# Designing a minibinder for malate dehydrogenase

The target is malate dehydrogenase from Campylobacterales.

Target sequence, possibly a single domain: MAKNKKKVINLSEQNITFVENERHIKIISFNPNTMEVEVSISETGEKTKKVTKLPFAHLSKDIKKLIKPN

Starting binder: SDSDAITLLMGILWELATGGDASKLLDKITDGNIDSLADAYSAEEVEDNLENVDEIAEDDAGDPDKMKQIAKLRDIVEKVLAKAKALEQ

The two are predicted to dock like this:
Amino acid sequence: MAKNKKKVINLSEQNITFVENERHIKIISFNPNTMEVEVSISETGEKTKKVTKLPFAHLSKDIKKLIKPN
Amino acid sequence: SDSDAITLLMGILWELATGGDASKLLDKITDGNIDSLADAYSAEEVEDNLENVDEIAEDDAGDPDKMKQIAKLRDIVEKVLAKAKALEQ
Repeated sequence: MAKNKKKVINLSEQNITFVENERHIKIISFNPNTMEVEVSISETGEKTKKVTKLPFAHLSKDIKKLIKPN
Repeated sequence: SDSDAITLLMGILWELATGGDASKLLDKITDGNIDSLADAYSAEEVEDNLENVDEIAEDDAGDPDKMKQIAKLRDIVEKVLAKAKALEQ
């Protein structure tokens, strides 16, 4: 295991959500080592959520300021 | 240490991604920091950091001071990537 890496930060309970291209996006976690967020994406009328990663820099300025590296 | 180097890189990326000034942090990067990052990261992880650099560059394309800082950051990350790839051989 990489003993020098920072821990991934769980954000799922903070309910950070937004809408992009008519998709409802919820932030699950932030990886400060790679500056990536893991998100769940809900599309209208679907019953399953898609989980993927986005670069931190992709997020809007207001959302970025809710996610602080230590 | 490797943790200090990761913290410095993360801080630079965060400042630039949020519209801040990373010049002071960029001045702190040493060859030792580059070596530490190459040891701590896989090449794939470095490439993930490069995706953030590309996103920042698109956002700040009209600001010459920010573009200068972004270019310096990109040079650092490219050096880390080259070293990380070499270590994996």

All structures and binding effects here are inferred by computation, not measured.

## Helices 1 and 4

Does Trp14→Glu in the binder give the target a stronger partner than the starting design?

No, a far weaker one is predicted. Trp14, in helix 1, rests against target Phe56 and Pro69 and hydrogen-bonds to the Ile67 backbone. Glutamate yields no reliable complex, probably because it supplies neither a ring nor a hydrogen-bond donor. The starting design remains the current lead.

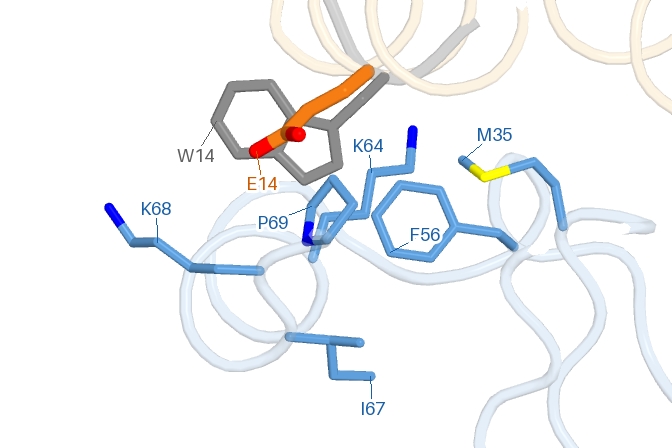
Trp14→Glu is overlaid on the earlier pose near target Phe56, Ile67 and Pro69, with the old side chain gray, the new orange and the target's residues blue. Throughout, dashed lines are the polar contacts of just the one model drawn; the discussion ignores those that don't recur across predictions.

Would ordering Thr18→Glu/Glu51→Tyr give me a better binder?

No, a much worse one is expected. Thr18 in helix 1 touches target Phe56 and Lys64, while Glu51 in helix 4 lies near the target's like-charged Glu36. The variant cannot be placed with confidence, and either substitution could be responsible.

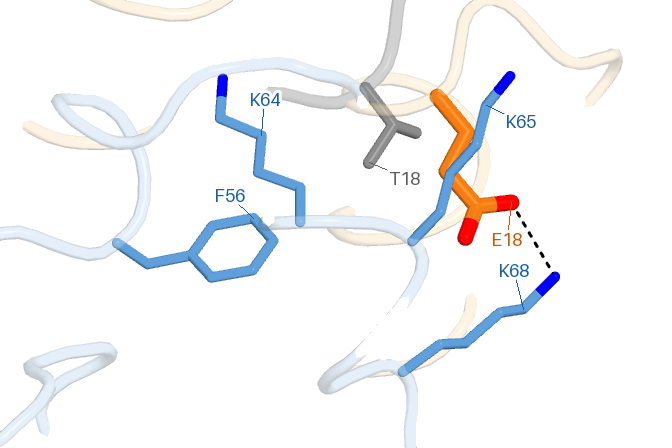
Thr18→Glu is shown beside target Phe56 and Lys64.

Would Trp14→Met/Asn52→Ile strengthen the binder's grip?

No, the modelled grip is far weaker. Asn52, in helix 4, hydrogen-bonds to the target backbone at Thr34, Met35, Phe56 and Ala57. Isoleucine's side chain cannot do this, and methionine lacks Trp14's ring and donor. Either loss might explain why no convincing complex emerges.

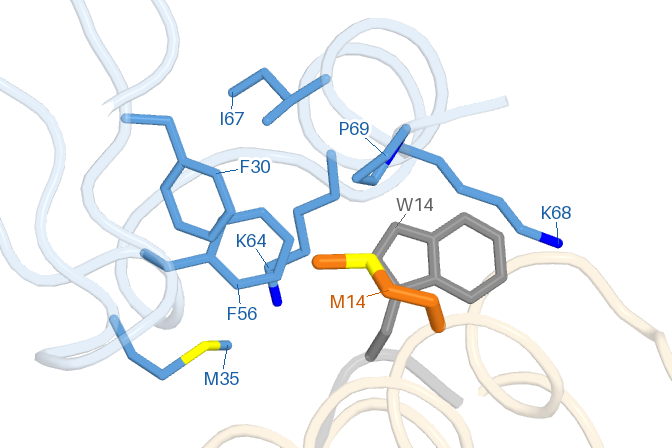
Trp14→Met appears among target Phe56, Ile67 and Pro69.

Is binding preserved, improved or reduced following Glu55→Phe/Asp59→Leu?

Predicted binding is sharply reduced. In helix 4, Glu55 lies against target Pro55, Ala57 and His58, and Asp59 is at the edge of target Ala57 and Lys64. With no dependable structure for the variant, the cause is unresolved.

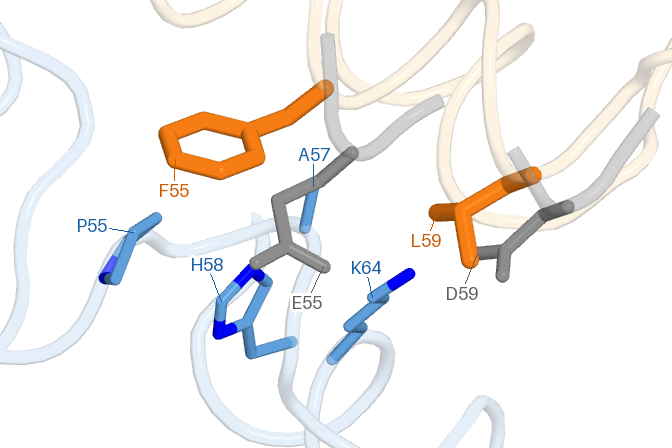
Glu55→Phe/Asp59→Leu is drawn with target Pro55, Ala57, His58 and Lys64.

Which binds more strongly, Asp48→Ser or the current lead?

The variant is predicted to be far stronger and becomes the current lead. Asp48, in helix 4, holds a negative charge near target Glu36. Serine keeps contact with target Thr34 and Glu36 and hydrogen-bonds to the Thr34 backbone, as binder Asn52 stops doing so. Binder Glu51 also leaves target Glu36 and meets Pro55. Relief of charge repulsion is a likely explanation.

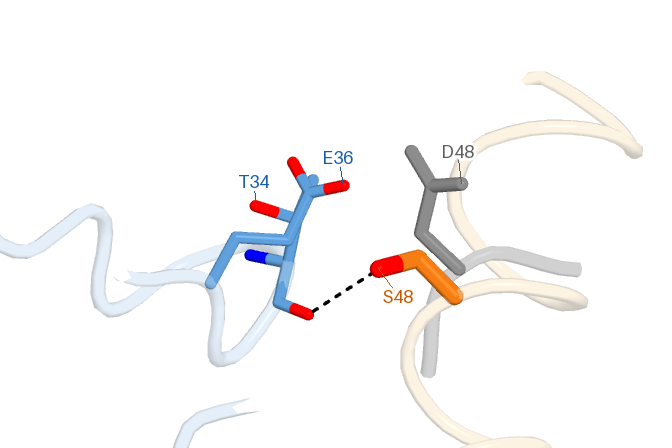
Asp48→Ser is shown with target Thr34 and Glu36.

Could you check whether Glu55→Ile gives the target a stronger partner?

Yes, a stronger one is predicted, and it is carried forward. Isoleucine keeps the contacts with target Pro55 and Ala57, whose nonpolar side chains probably suit it better than a charged residue. The gain comes despite a lost salt bridge between binder Asp59 and target Lys64.

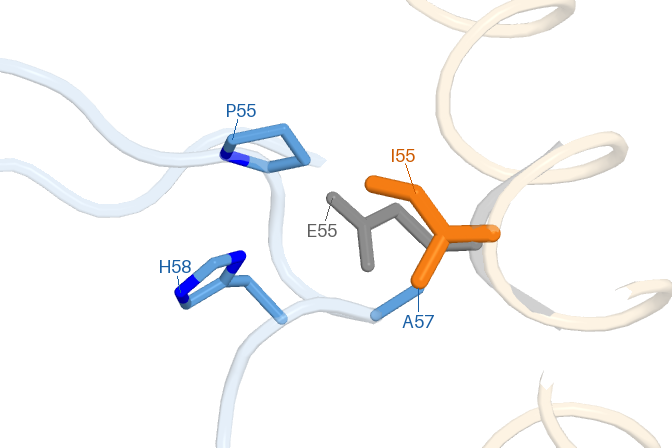
Glu55→Ile appears beside target Pro55, Ala57 and His58.

Would ordering Ser48→Lys give me a better binder than I have now?

No, an equivalent one is expected, so serine stays. Lysine trades the hydrogen bond to target Thr34 for a salt bridge with Glu36. Since both residues serve, avoiding a negative charge here seems to matter more than either bond.

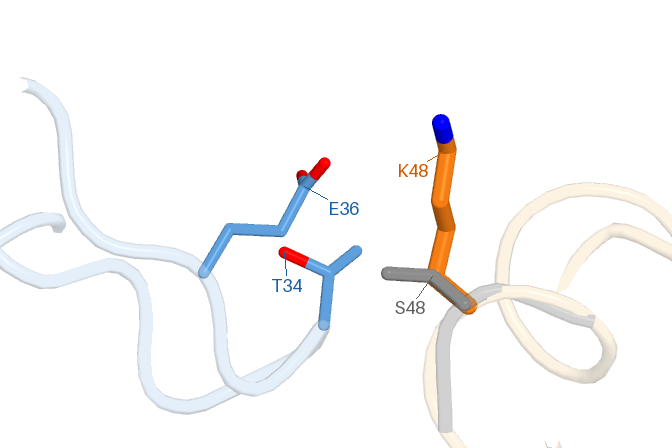
Ser48→Lys is drawn with target Thr34 and Glu36.

## The target's N-terminal and Asn33 loops

Would Ser3→Thr/Tyr41→Leu tighten the grip on the target?

Yes, computed binding strengthens, and both loop substitutions join the current lead. Ser3 grazes target Asn4 and Lys6, whereas threonine has no lasting contact. Leu41 still touches target Asn33 but loses tyrosine's hydrogen bond there and its contact with Lys5. Elsewhere, binder Asp4 gains a salt bridge to target Lys6, and binder Met10 reaches target Phe30. The benefit may be indirect, and neither substitution can be credited alone.

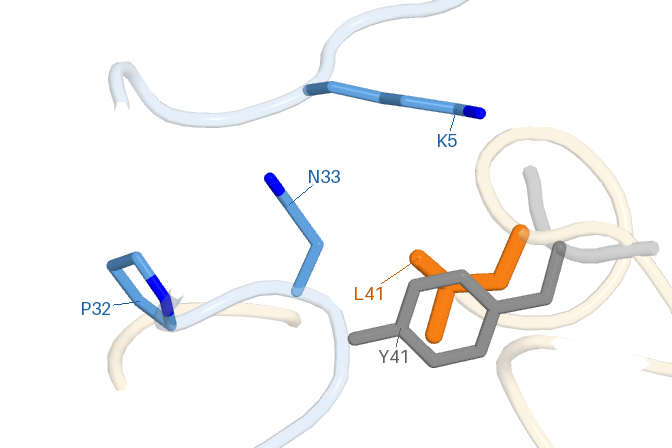
Tyr41→Leu is shown near target Lys5, Pro32 and Asn33.

Does Leu41→Val/Glu45→Gly preserve, improve or reduce binding?

Predicted binding is preserved, and the lead is unchanged. Valine only brushes target Asn33, and glycine in helix 4 gives up Glu45's salt bridge with target Lys5. Binder Asp2 pairs with that lysine instead, which may compensate.

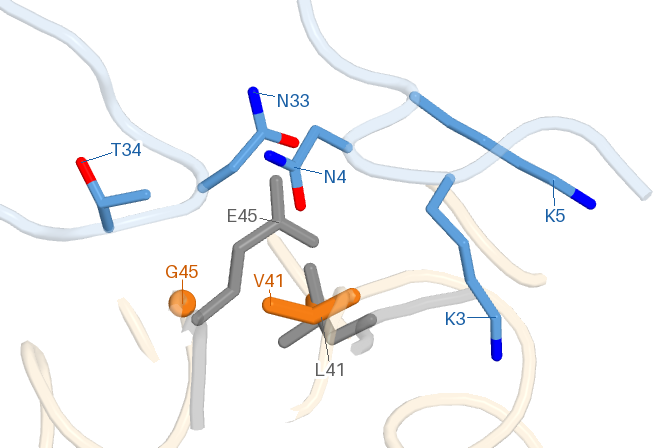
Leu41→Val/Glu45→Gly appears with target Lys5, Asn33 and Thr34.

How does Glu45→His/Asn49→Glu rank against the current lead?

The lead is predicted to bind far more strongly. Its Glu45 pairs with target Lys5, and its Asn49, also in helix 4, hydrogen-bonds to the target's Asn33 backbone. The variant has no trustworthy bound structure. Because the previous variant tolerates losing Glu45, suspicion falls on position 49, although neither substitution is tested alone.

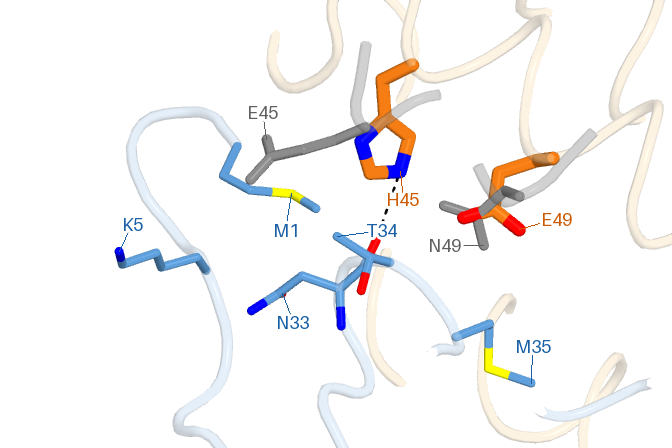
Glu45→His/Asn49→Glu is drawn near target Lys5, Asn33 and Thr34.

Does Asp39→Trp offer the target a stronger partner?

No, the modelled partner is equivalent and is not kept. Asp39, in helix 3, hardly reaches target Lys3. Tryptophan leans on that lysine and hydrogen-bonds to it through its own backbone, but binder Asp4 loses its salt bridge with target Lys6, perhaps cancelling any gain.

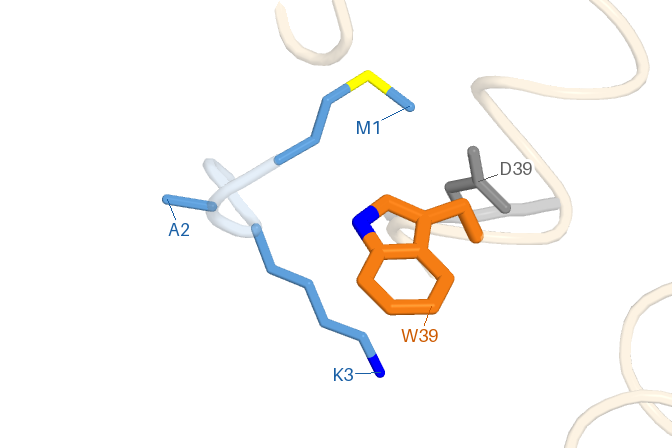
Asp39→Trp is shown beside target Met1, Ala2 and Lys3.

## The nonpolar contacts

Would I get a better binder by ordering Met10→Phe?

No, a comparable one is predicted, so methionine stays. From helix 1, Met10 nestles against target Phe30, Pro32, Met35 and Pro69. Phenylalanine exchanges target Pro32 for Lys68 and keeps the rest, suggesting that either large nonpolar side chain can cover this patch.

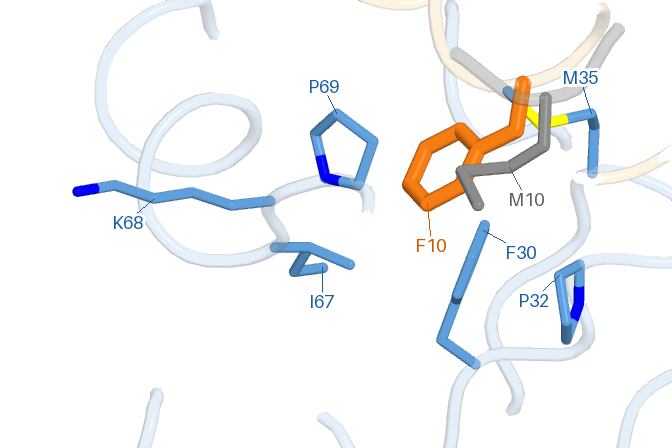
Met10→Phe appears among target Phe30, Pro32, Met35 and Pro69.

Would Ile55→Met strengthen the binder's hold?

No, computed binding stays roughly where it is, and isoleucine is retained. In this comparison both side chains lie against target Pro55, Ala57 and His58, so the surface appears to accept a branched or an unbranched nonpolar residue.

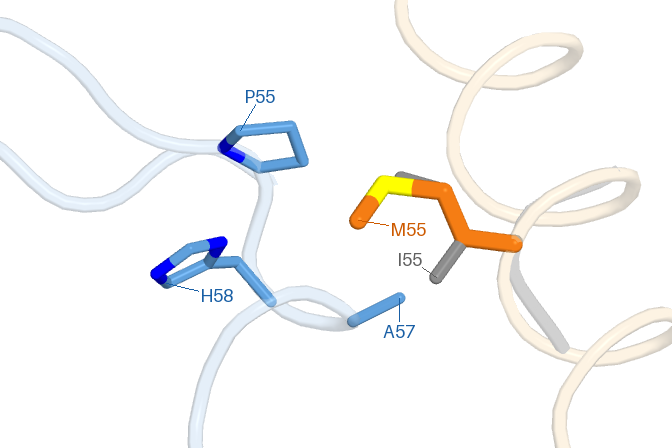
Ile55→Met is drawn with target Pro55, Ala57 and His58.

## The rim of the interface

Is binding preserved, improved or reduced after Ala40→Asp?

It is preserved in the prediction, leaving the lead as it is. Ala40, in helix 3, skims target Lys3, Asn4 and Lys5. Aspartate touches target Asn4 and hydrogen-bonds to its backbone, a gain that may only repay the cost of shedding water.

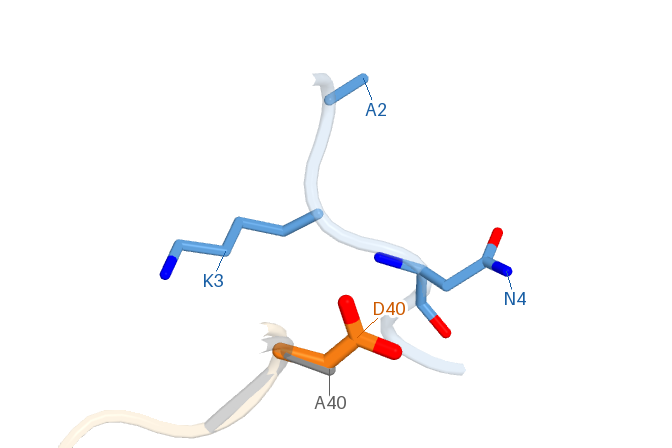
Ala40→Asp is shown near target Lys3 and Asn4.

Which holds the target more strongly, Asp60→His or the current lead?

Neither, as their predicted binding is alike, so Asp60 stays. This loop residue makes only glancing contact with target Lys61, and histidine finds no steady partner. The position is probably too peripheral to matter much.

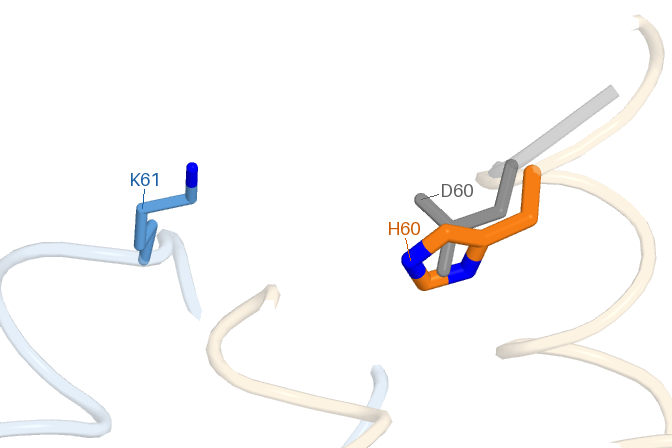
Asp60→His appears with target Lys61.

Could you check whether Ala40→Val makes a stronger partner?

No, it is computed to be equivalent, and alanine remains. The larger valine reaches target Lys5, but as with aspartate, extra contact with this possibly mobile end of the target seems to add little.

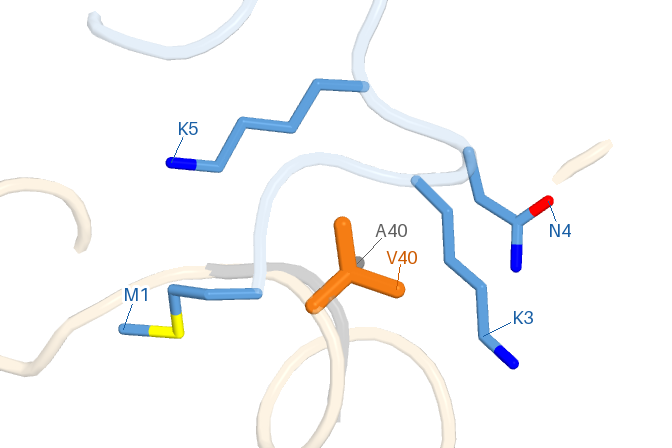
Ala40→Val is drawn beside target Lys3, Asn4 and Lys5.

## Helix 1 and the target's C-terminal stretch

Would ordering Ala17→Ser get me a better binder?

No, a similar one is expected, so it is not adopted. Both residues sit against target Phe56 and Lys64 and hydrogen-bond to that lysine through their backbone. Serine's hydroxyl adds another bond to it, perhaps worth little where water competes.

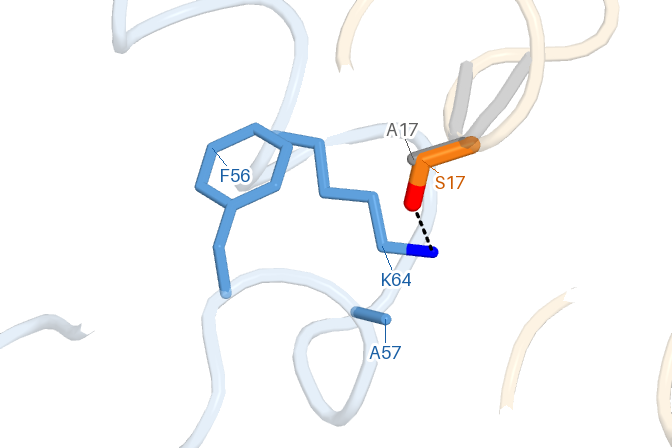
Ala17→Ser is shown with target Phe56, Ala57 and Lys64.

Would Trp14→Tyr/Leu41→Ser strengthen the grip?

No, modelled binding is about the same, and the lead stands. Tyrosine keeps tryptophan's contacts with target Phe56, Pro69 and the Ile67 backbone, and adds a hydrogen bond to the Lys64 backbone. Ser41 lets go of target Asn33. Alongside the glutamate and methionine variants, this suggests that position 14 needs an aromatic ring bearing a donor.

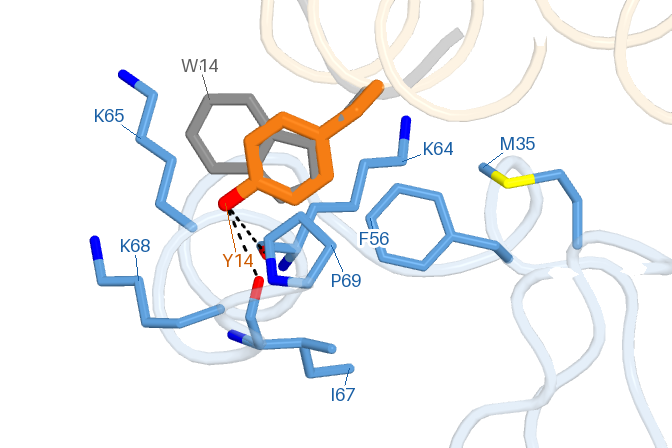
Trp14→Tyr appears among target Phe56, Lys64, Ile67 and Pro69.

Does Thr7→Gln leave binding preserved, improved or reduced?

Predicted binding is preserved, and threonine stays. Thr7 scarcely meets target Lys6, while the longer glutamine hydrogen-bonds to both Lys6 and Asn70. Binder Asp4 loses its salt bridge to the same lysine, so one polar contact may simply replace another.

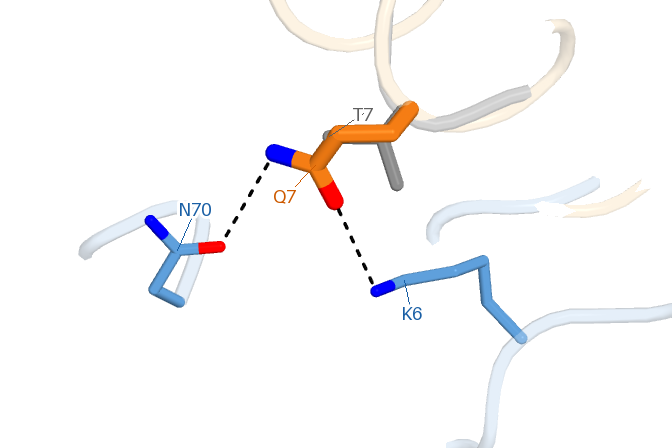
Thr7→Gln is drawn with target Lys6 and Asn70.

## The whole interface

Which design ranks best overall?

The one carrying Ser3→Thr/Tyr41→Leu/Asp48→Ser/Glu55→Ile, which has a confidently modelled interface and is predicted to bind far better than the start.

Its sequence: SDTDAITLLMGILWELATGGDASKLLDKITDGNIDSLADALSAEEVESNLENVDIIAEDDAGDPDKMKQIAKLRDIVEKVLAKAKALEQ

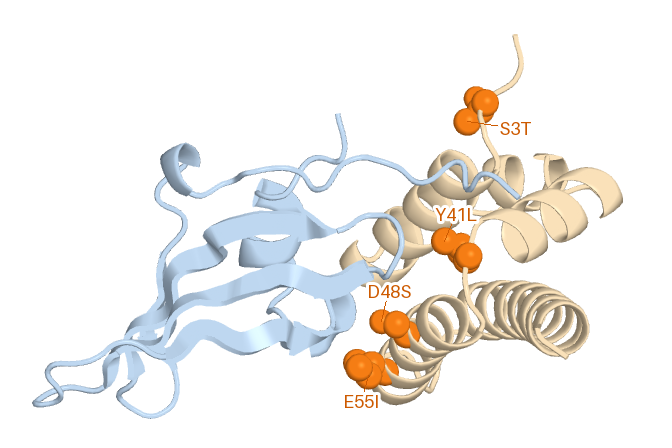
The final complex shows the target in pale blue and the binder in pale orange, with side chains that differ from the start as orange spheres.

What does this target want from a binder?

On binder helix 1, the predictions favor a large nonpolar residue at position 10, methionine or phenylalanine, against target Phe30, Met35 and Pro69. Position 14 suits tryptophan or tyrosine, which cover target Phe56 and Pro69 while bonding to the Ile67 backbone. A small residue fits at 17.

On helix 4, they favor serine or lysine at 48, near target Glu36, and isoleucine or methionine at 55, over target Pro55 and Ala57. Binder Asn49 and Asn52 bond to the target's backbone and look worth keeping, as does Thr18 in helix 1, though the evidence comes from paired substitutions. Thr3 and Leu41 help as a pair, while added contacts at 7, 39 and 40 bring no clear predicted gain.

The predictions argue against glutamate at binder positions 14 and 55 and aspartate at 48. They also disfavor Thr18→Glu/Glu51→Tyr, Trp14→Met/Asn52→Ile, Glu55→Phe/Asp59→Leu and Glu45→His/Asn49→Glu, without settling which member of each pair does the harm.